User: What chemical problem does this site on the barrier-to-autointegration factor-like protein of Cololabis saira pose for an antibody Fv?

Target sequence: MADDTKKHRAFVAELMWSKPVTALPGIGEKKLGKNLRTQGFTRASAVLGHFVQMGRDPEKFKKWLKDDIRAKIHQADLCTRALVEWCDAFL

Starting Fv: VH: EVKLVESGGGLVQPGGSLKLSCATSGFTFSDSDLYWVRQNSEKRLEWVAFILRDVNLKFYADIVKGRFTISRDNAKNTLYLQMSRLKSEDTAMYYCTRLRDINTPEKPWVEGSSDWGQGTLVTVSA VL: DIQMTQTTSSLSASLGDRVTISCRASQDISKNLNWYQQKPDGTVKLLIFYADSLHSGVPSRFSGSGSGTDYSLTISNLEQEDIATYFCQQNKYFPPTFGGGTKLEIL

Predicted starting complex, target first:
């Protein structure tokens, strides 16, 4: 979708600052955003930190999103691709 | 009272090294994103490096990559900047700053450099 | 990198005047613009964040405006303590970047 592509471009091009988890591609307010906050992840940078702690391993991170946060496969893919690209550009 | 106090500046020859410190108090250091900004003799401000609270993520201006290292010691509430292979263009007043959320009803994630130290002068001269 | 331009590098005015300092971004920054005041002694303070929101403790004679690429800081009823250099800064895109500054002097 054009909206998903726009969100991805914005996320990977911008400073993360204290952006909420809903700034992450694939993460919406009603379900995944709520689930992340319930697990103590309120900032997008906290989710990035978790990704980095997993060794920046896309498959481990996608599994965590699906199993623990209850993301669907497409949602997990969108979020993971955005974090990989962000890390490649800024780390 | 929020305080940031930079130290460690001085006169150094090209190719030399210095380590800057920023001692802080009056806020929860471990929950803060921090960065170094420098100001040259022409009064131009430029960010140098910044470090996120989450997972100790570090970012550098292209012109200092490979030469400067930002770090933090949460036990001492202190931010550091290790500078190596210094050049004349690194001559500047170095400020440490704290980024914090400055919430508005429209954008609760708005950041501002709300707290600045007085700076420490680094002069790189042959 | 996003270029921030303050075309006026120095400005002279009288006490009680109203002055406007301009800042232009090389692309849309969607009001992600801060204004800082640097006093002659080197002290830096945040004045305005998000283009037009006043930081805590800043006198109401300071105001900000703008959107897109064009932004302004207005100081009404100029006072002696307003002698300073004023910098804009965008914080939407990496890296954060500053304007060149506008030095304000009182005649």
């Amino acid at each position: 979708m054009a909206d998903d592509t726009k969100k991805h471009r914005a996320f990977v091009a911008e400073l993360m600052w204290s952006k909420p988890v809903t700034a992450l591609p694939g993460i919406g307010e009603k379900k995944l955003g709520k689930n992340l906050r319930t697990q103590g992840f309120t900032r997008a940078s906290a989710v990035l930190g978790h990704f980095v702690q997993m060794g920046r391993d896309p498959e481990k991170f996608k599994k965590w999103l699906k199993d623990d946060i209850r993301a669907k496969i497409h949602q997990a893919d969108l979020c993971t691709r955005a974090l990989v690209e962000w890390c490649d550009a800024f780390l | 009272e929020v305080k940031l106090v930079e130290s460690g500046g001085g006169l150094v020859q090209p190719g030399g090294s210095l380590k800057l410190s920023c001692a802080t108090s009056g806020f929860t250091f471990s929950d803060s994103d921090l960065y170094w900004v420098r100001q040259n003799s022409e009064k131009r401000l430029e960010w140098v490096a910044f470090i996120l609270r989450d997972v100790n993520l570090k970012f550098y201006a292209d012109i200092v990559k490979g030469r400067f290292t930002i770090s933090r010691d949460n036990a001492k509430n202190t931010l550091y900047l290790q500078m190596s292979r210094l050049k004349s263009e690194d001559t500047a007043m170095y400020y440490c700053t704290r980024l914090r959320d400055i919430n508005t009803p429209e954008k609760p994630w708005v950041e501002g450099s709300s707290d600045w130290g007085q700076g420490t002068l680094v002069t790189v001269s042959a | 990198d996003i270029q921030m331009t303050q075309t006026t590098s120095s400005l002279s005015a009288s006490l009680g005047d109203r002055v406007t300092i301009s800042c232009r971004a090389s692309q849309d920054i969607s009001k992600n613009l801060n204004w800082y005041q640097q006093k002659p002694d080197g002290t830096v303070k945040l004045l305005i964040f998000y283009a037009d929101s006043l930081h805590s403790g800043v006198p109401s004679r300071f105001s900000g405006s703008g959107s897109g690429t064009d932004y302004s800081l207005t100081i009404s009823n100029l006072e002696q303590e307003d002698i300073a250099t004023y910098f804009c800064q965008q914080n939407k895109y990496f890296p954060p970047t500053f304007g060149g500054g506008t030095k304000l002097e009182i005649l």

Model: The site mixes greasy and polar groups across helices and loops. Target Leu15, Trp17, Leu48, Trp86, Phe90 and Leu91 offer nonpolar surface, while Ser18, Arg43 and Ser45 need polar partners if they are to give up water. Every structure here is modelled, and every binding effect is a prediction, not a measurement.

Numbering is sequential along each chain. HC and LC mark the antibody's heavy and light chains, and residues without either label are the target's. The parent sequence is the best design so far.

User: Summarise the binding consequence of HC valine 55 to tyrosine with LC phenylalanine 94 to methionine.

Model: Predicted binding is greatly enhanced, and this design becomes the parent sequence. In CDR-H2, HC Val55 touches only Gly49, whereas tyrosine reaches along the helix to His50 and Gln53 too. Glycine's lack of a side chain plausibly leaves room for a flat ring. LC Met94, in CDR-L3, keeps the contacts with Leu15 and Phe90. HC Leu52 also gains Trp17 while LC Asn91 loses it, so the credit is hard to assign.

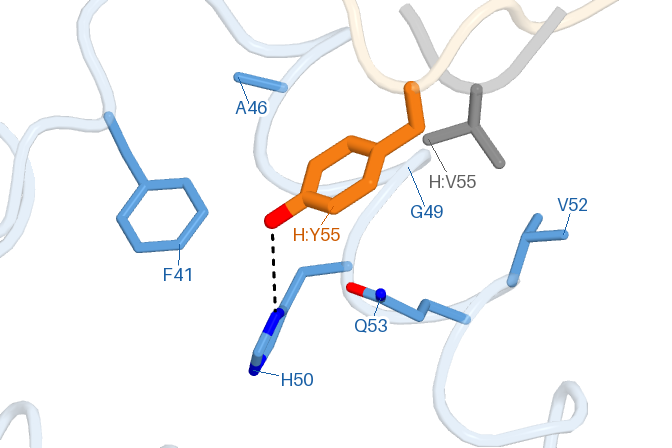
HC valine 55 to tyrosine near Gly49, His50 and Gln53, with the old side chain gray, the new one orange and target residues blue. In every panel, a dashed line is a polar contact in that particular model; some don't hold up in repeat predictions, and the text doesn't count them.

User: What do HC tryptophan 109 to glycine and HC glutamate 111 to aspartate do to affinity?

Model: They leave predicted affinity about the same, and the parent sequence stands. In CDR-H3, HC Trp109 lies against Ser18, Lys19 and Pro20, with a backbone hydrogen bond to Ser18; glycine only grazes Ser18. HC Asp111 gives up glutamate's packing against Trp17 and Ser18 but keeps both hydrogen bonds to Ser18. Those bonds may matter more than the bulk.

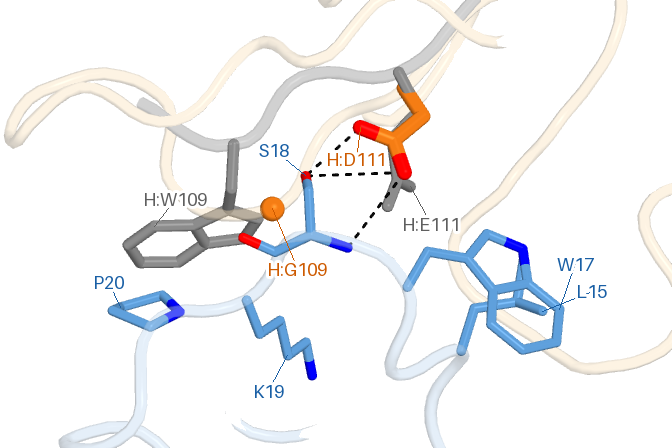
HC glutamate 111 to aspartate and HC tryptophan 109 to glycine, near Trp17, Ser18, Lys19 and Pro20.

User: Explain briefly how HC tyrosine 55 to glutamine with LC methionine 94 to phenylalanine changes binding.

Model: The pair erodes predicted binding and is dropped. HC Gln55 keeps Gly49 and hydrogen-bonds to Gln53 but loses His50, perhaps a poor trade for a ring's broad surface. LC Phe94 meets Leu15 and Phe90 just as methionine does, so the contacts leave its share unclear.

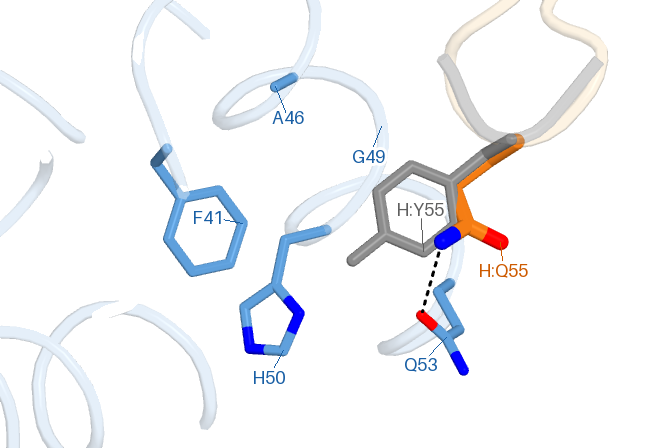
HC tyrosine 55 to glutamine, near Gly49, His50 and Gln53.

User: Would HC leucine 57 to methionine with HC glutamate 111 to valine impair or improve recognition?

Model: Recognition is predicted to be impaired, so neither edit is kept. HC Met57 retains Leu48 and Gly49 but misses Val52. HC Val111 still touches Trp17, yet its hydrocarbon side chain cannot make the two hydrogen bonds to Ser18. New Trp17 contacts from LC Asn91 and LC Pro96 apparently do not compensate.

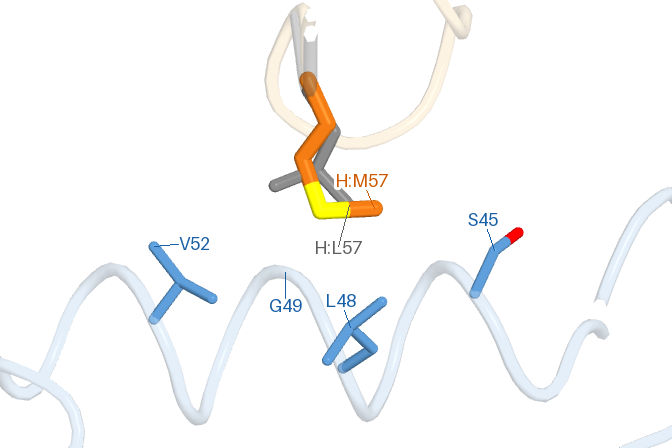
HC leucine 57 to methionine, near Leu48, Gly49 and Val52.

User: Report the expected outcome of HC tryptophan 109 to arginine with LC tyrosine 93 to arginine.

Model: Binding is likely far weaker than that of the parent sequence, which stays. HC Arg109 finds no lasting partner, and HC Glu111 loses its Ser18 bonds. LC Arg93 keeps Ala13 but leaves Glu14, which forms a salt bridge with LC Lys92. Since the design with glycine at HC 109 holds level, the missing indole is an unlikely sole cause; added positive charge may unsettle the loops.

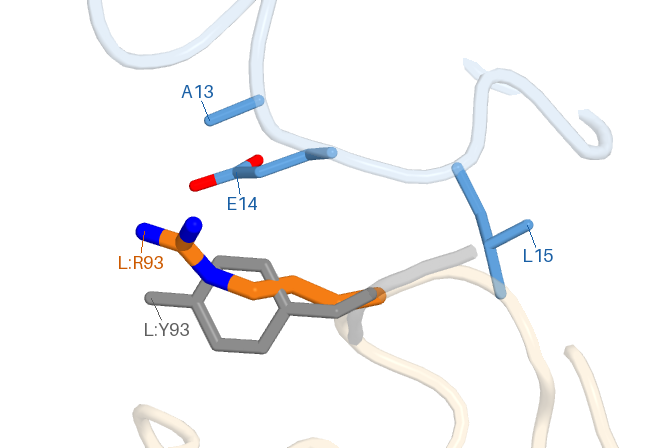
LC tyrosine 93 to arginine, near Ala13, Glu14 and Leu15.

User: Do HC leucine 99 to phenylalanine and LC asparagine 32 to tyrosine gain or sacrifice binding strength?

Model: Predicted strength improves, and both edits enter the parent sequence. HC Leu99, in CDR-H3, touches only Trp17, while phenylalanine spans Trp17 and Leu15, plausibly burying more nonpolar surface. LC 32, in CDR-L1, has no persistent target contact before or after, though an indirect contribution remains possible.

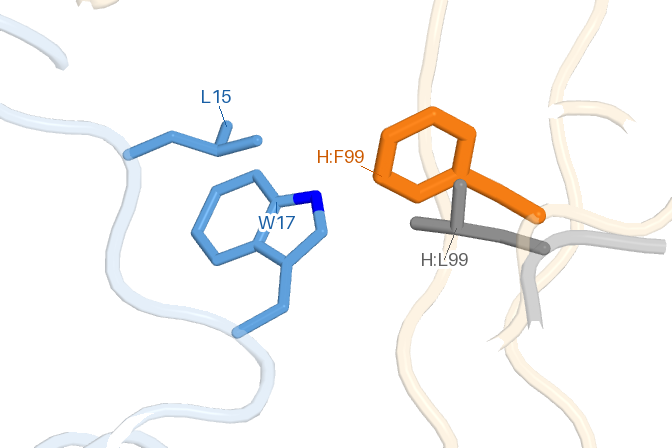
HC leucine 99 to phenylalanine, near Leu15 and Trp17.

User: Sum up the effect of HC aspartate 54 to asparagine with LC asparagine 91 to glycine.

Model: Predicted binding is sharply reduced, with no reliable placement on the target, and both edits are discarded. In the parent sequence, HC Asp54 forms a salt bridge with Arg43, hydrogen-bonds to Ser45 and rests against Ala46. Asparagine has a similar shape but no charge, a likely cost. LC Asn91 merely brushes Leu15, although glycine could loosen its loop.

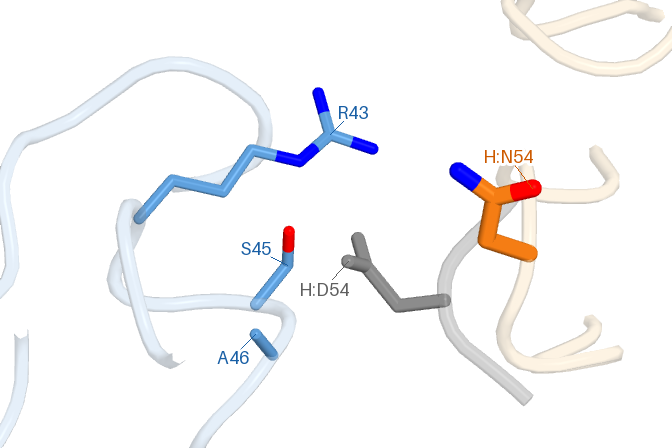
HC aspartate 54 to asparagine laid onto the parent sequence's pose, near Arg43, Ser45 and Ala46.

User: What happens to affinity with HC phenylalanine 99 to methionine and LC proline 96 to isoleucine?

Model: Predicted affinity falls, and the parent sequence stands. HC Met99 holds neither Leu15 nor Trp17 steadily, suggesting that a flexible chain fills this space less well than a ring. LC Ile96 makes fuller contact with Leu15 than proline does, but removes proline's restraint on the backbone.

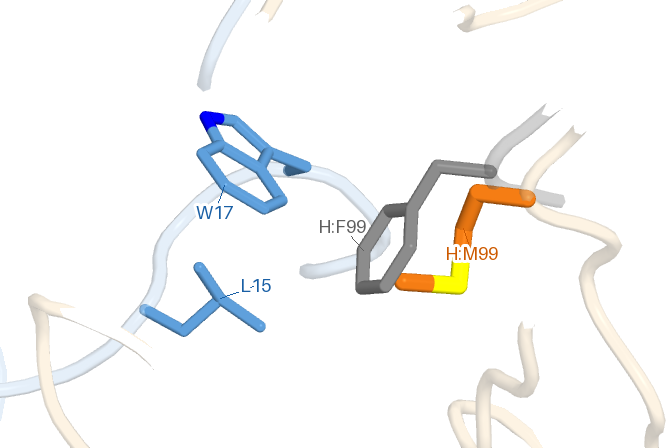
HC phenylalanine 99 to methionine, near Leu15 and Trp17.

User: How do HC phenylalanine 50 to tyrosine and HC glutamate 111 to leucine change binding?

Model: They erode predicted binding severely and are not kept. HC Tyr50, in CDR-H2, still meets Trp17 but brings a hydroxyl to a nonpolar contact. HC Leu111 touches Trp17 and, like valine, forfeits the Ser18 bonds. The Fv shifts, with HC Leu52 and LC Met94 losing Trp17 and LC Tyr93 losing Glu14. Either edit could drive that movement.

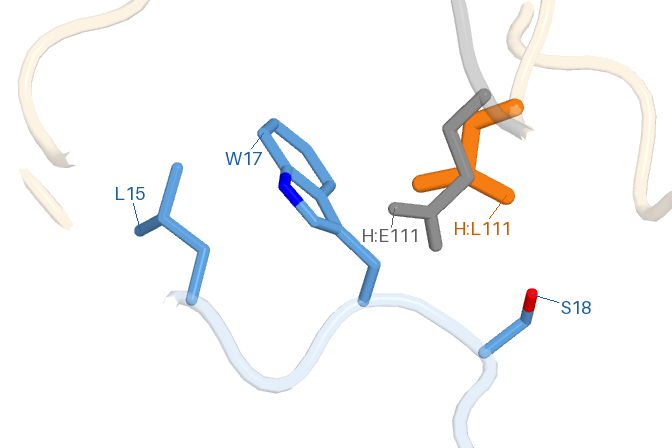
HC glutamate 111 to leucine, near Leu15, Trp17 and Ser18.

User: How does recognition fare with HC aspartate 33 to leucine and HC leucine 57 to methionine?

Model: It is predicted to be badly impaired, with no dependable binding geometry, so the parent sequence stays. HC Asp33, in CDR-H1, supplies another salt bridge to Arg43, which leucine cannot make. HC Leu57 normally covers Leu48, Gly49 and Val52. The earlier design with methionine there still docks, making the lost charge the stronger suspect.

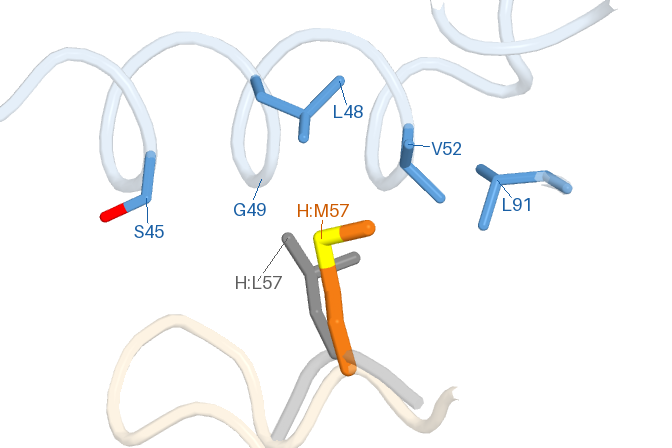
HC leucine 57 to methionine, near Ser45, Leu48, Gly49, Val52 and Leu91.

User: Report the expected result of HC phenylalanine 50 to leucine with HC tyrosine 55 to phenylalanine.

Model: Binding is likely weaker than the parent sequence's, and the pair is dropped. HC Leu50 still touches Trp17, and HC Phe55 keeps all of tyrosine's partners while adding Ala46. The contacts alone do not explain the decline; a lost aromatic face beside Trp17 or the missing hydroxyl might.

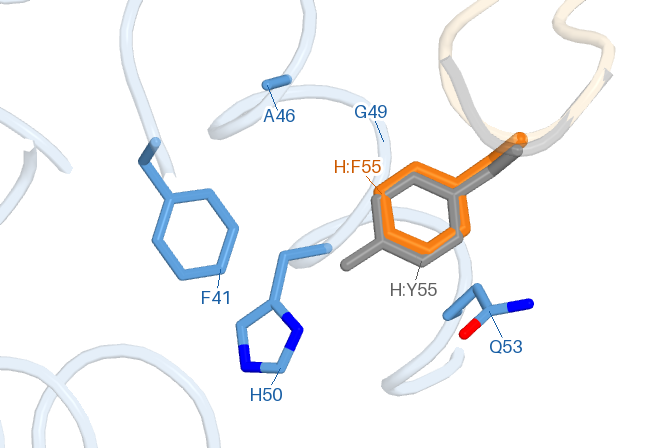
HC tyrosine 55 to phenylalanine, near Ala46, Gly49, His50 and Gln53.

User: Is strength gained or sacrificed with HC aspartate 54 to phenylalanine and LC tyrosine 93 to phenylalanine?

Model: A great deal of predicted strength is sacrificed, the complex cannot be modelled with confidence, and neither edit stays. A bulky ring at HC 54 cannot reproduce the salt bridge to Arg43 or the hydrogen bond to Ser45. LC Tyr93, which lies against Ala13 and Glu14, loses only a hydroxyl, seemingly the milder change.

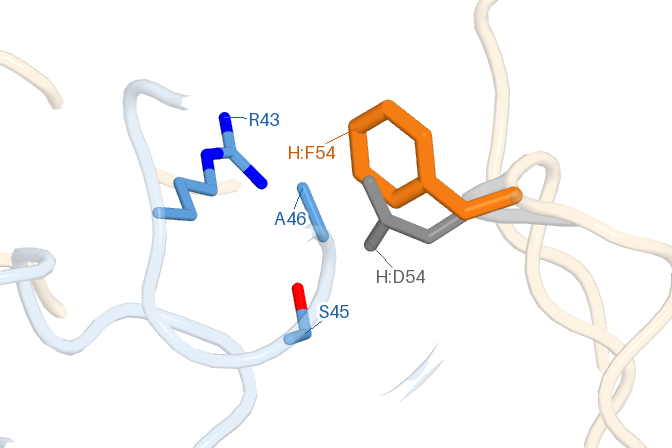
HC aspartate 54 to phenylalanine, near Arg43, Ser45 and Ala46.

User: Summarise the consequence of HC aspartate 33 to glutamine with HC aspartate 54 to glutamate.

Model: Predicted binding is greatly reduced, with no trustworthy docking, and the parent sequence stands. Both of Arg43's salt-bridge partners change: HC Gln33 is neutral, and HC Glu54 keeps its charge but is one carbon longer. Reach may matter as well as charge, though this design cannot separate them.

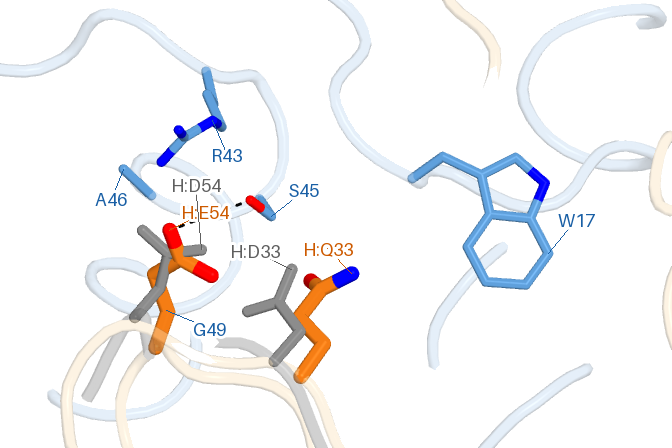
HC aspartate 54 to glutamate and HC aspartate 33 to glutamine, near Arg43, Ser45 and Ala46.

User: What do HC phenylalanine 59 to isoleucine and HC tryptophan 109 to glycine do to affinity?

Model: They raise predicted affinity, and this design becomes the parent sequence. HC Ile59, in CDR-H2, keeps Trp17 and Leu91 but releases Trp86, which LC Met94 now reaches. HC Gly109 again gives up Lys19 and Pro20 and scarcely meets Ser18. The smaller isoleucine may let the nonpolar patch fit together better, but neither edit is tested alone.

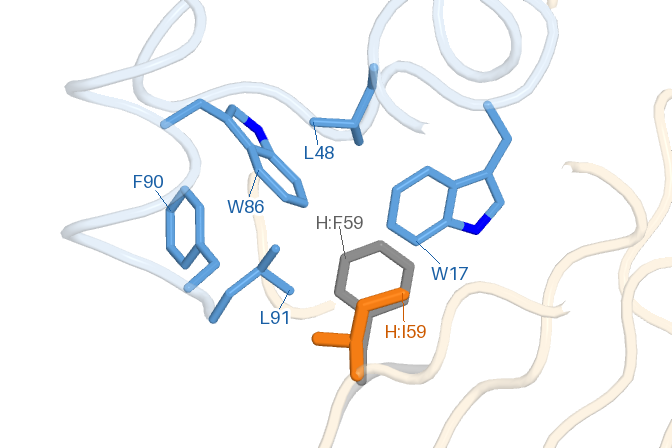
HC phenylalanine 59 to isoleucine, near Trp17, Trp86 and Leu91.

User: Explain briefly what HC phenylalanine 50 to leucine with LC asparagine 91 to leucine does to binding.

Model: The pair erodes predicted binding and is set aside. HC Leu50 keeps Trp17 and LC Leu91 presses closer to Leu15, but HC Phe99 loses Leu15, HC Asp101 loses Ser18, and Trp86 passes from LC Met94 to HC Ile59. Both designs with leucine at HC 50 decline, which hints that phenylalanine fits better.

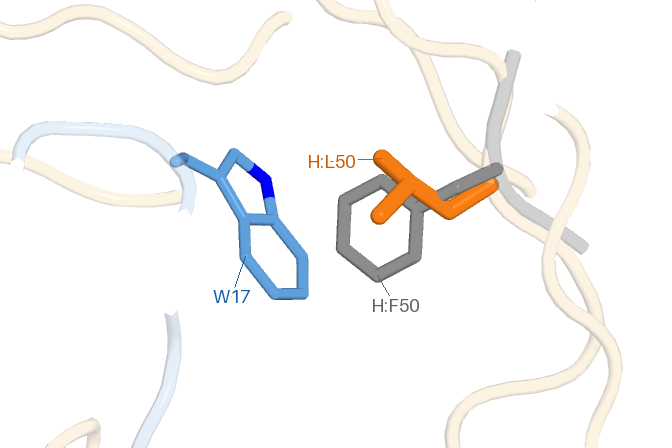
HC phenylalanine 50 to leucine, beside Trp17.

User: Would HC phenylalanine 50 to histidine with HC serine 113 to methionine impair or improve recognition?

Model: Predicted recognition is severely impaired, and the parent sequence stays. The smaller, more polar HC His50 hardly reaches Trp17. HC Tyr35 picks up a hydrogen bond to Trp17, but HC Glu111 loses both Ser18 bonds and HC Phe99 loses Leu15. HC 113 has no stable target contact either way, so any effect there is probably indirect.

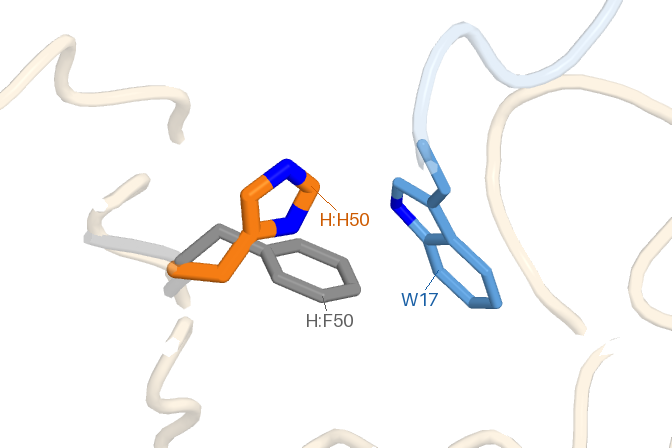
HC phenylalanine 50 to histidine, beside Trp17.

User: Report the expected outcome of HC arginine 53 to tyrosine with HC asparagine 103 to aspartate.

Model: Binding is likely far weaker, with no credible bound arrangement, and both edits are dropped. HC Arg53 lies against Arg43 despite their like charges, so removing it might look helpful. Arginines can stack, however, and the nearby aspartates may offset the repulsion. HC Asn103 has no regular target contact, but a new charge could alter CDR-H3, so the cause stays uncertain.

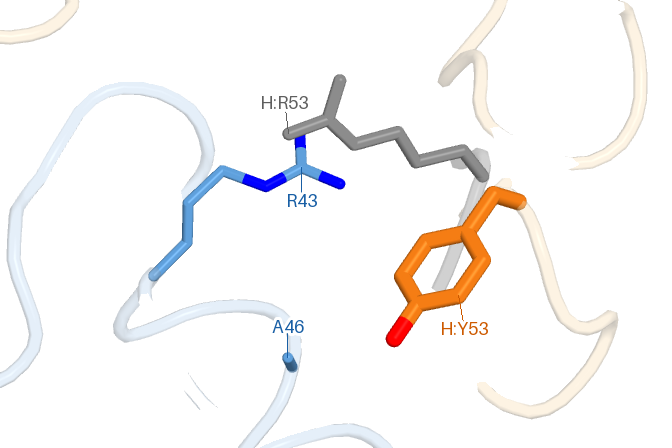
HC arginine 53 to tyrosine, near Arg43 and Ala46.

User: Which design is best overall?

Model: The one carrying HC Tyr55, Ile59, Phe99 and Gly109 with LC Tyr32 and Met94. It is predicted to bind far better than the starting Fv, with a confidently modelled interface.

Its sequence: VH: EVKLVESGGGLVQPGGSLKLSCATSGFTFSDSDLYWVRQNSEKRLEWVAFILRDYNLKIYADIVKGRFTISRDNAKNTLYLQMSRLKSEDTAMYYCTRFRDINTPEKPGVEGSSDWGQGTLVTVSA VL: DIQMTQTTSSLSASLGDRVTISCRASQDISKYLNWYQQKPDGTVKLLIFYADSLHSGVPSRFSGSGSGTDYSLTISNLEQEDIATYFCQQNKYMPPTFGGGTKLEIL

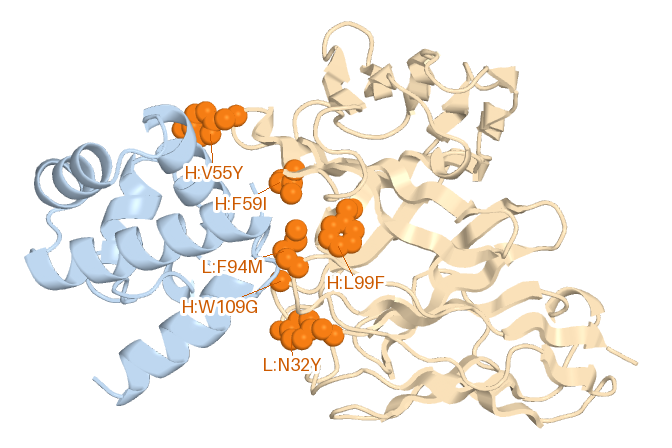
The whole final complex, with the target pale blue, the Fv pale orange and side chains that differ from the start as orange spheres.

User: What does this target want from a binder?

Model: Allowing that every edit comes paired with another, the predictions favor short acids at HC 33 and 54 for Arg43, with HC Arg53 retained, and a carboxylate at HC 111 for Ser18. Around Leu15 and Trp17, they favor phenylalanines at HC 50 and 99, supported by HC Leu52. The helix around Gly49 suits HC Tyr55 and Leu57, while HC Ile59 and LC Met94 together cover Trp86, Phe90 and Leu91. LC Tyr93 lies over Ala13 and Glu14, and HC 109 needs no bulk.

They argue against neutralising the acids, replacing the ring at HC 50, or adding arginines at HC 109 and LC 93 together. Extra nonpolar contact looks most useful where the polar bonds to Arg43 and Ser18 stay intact.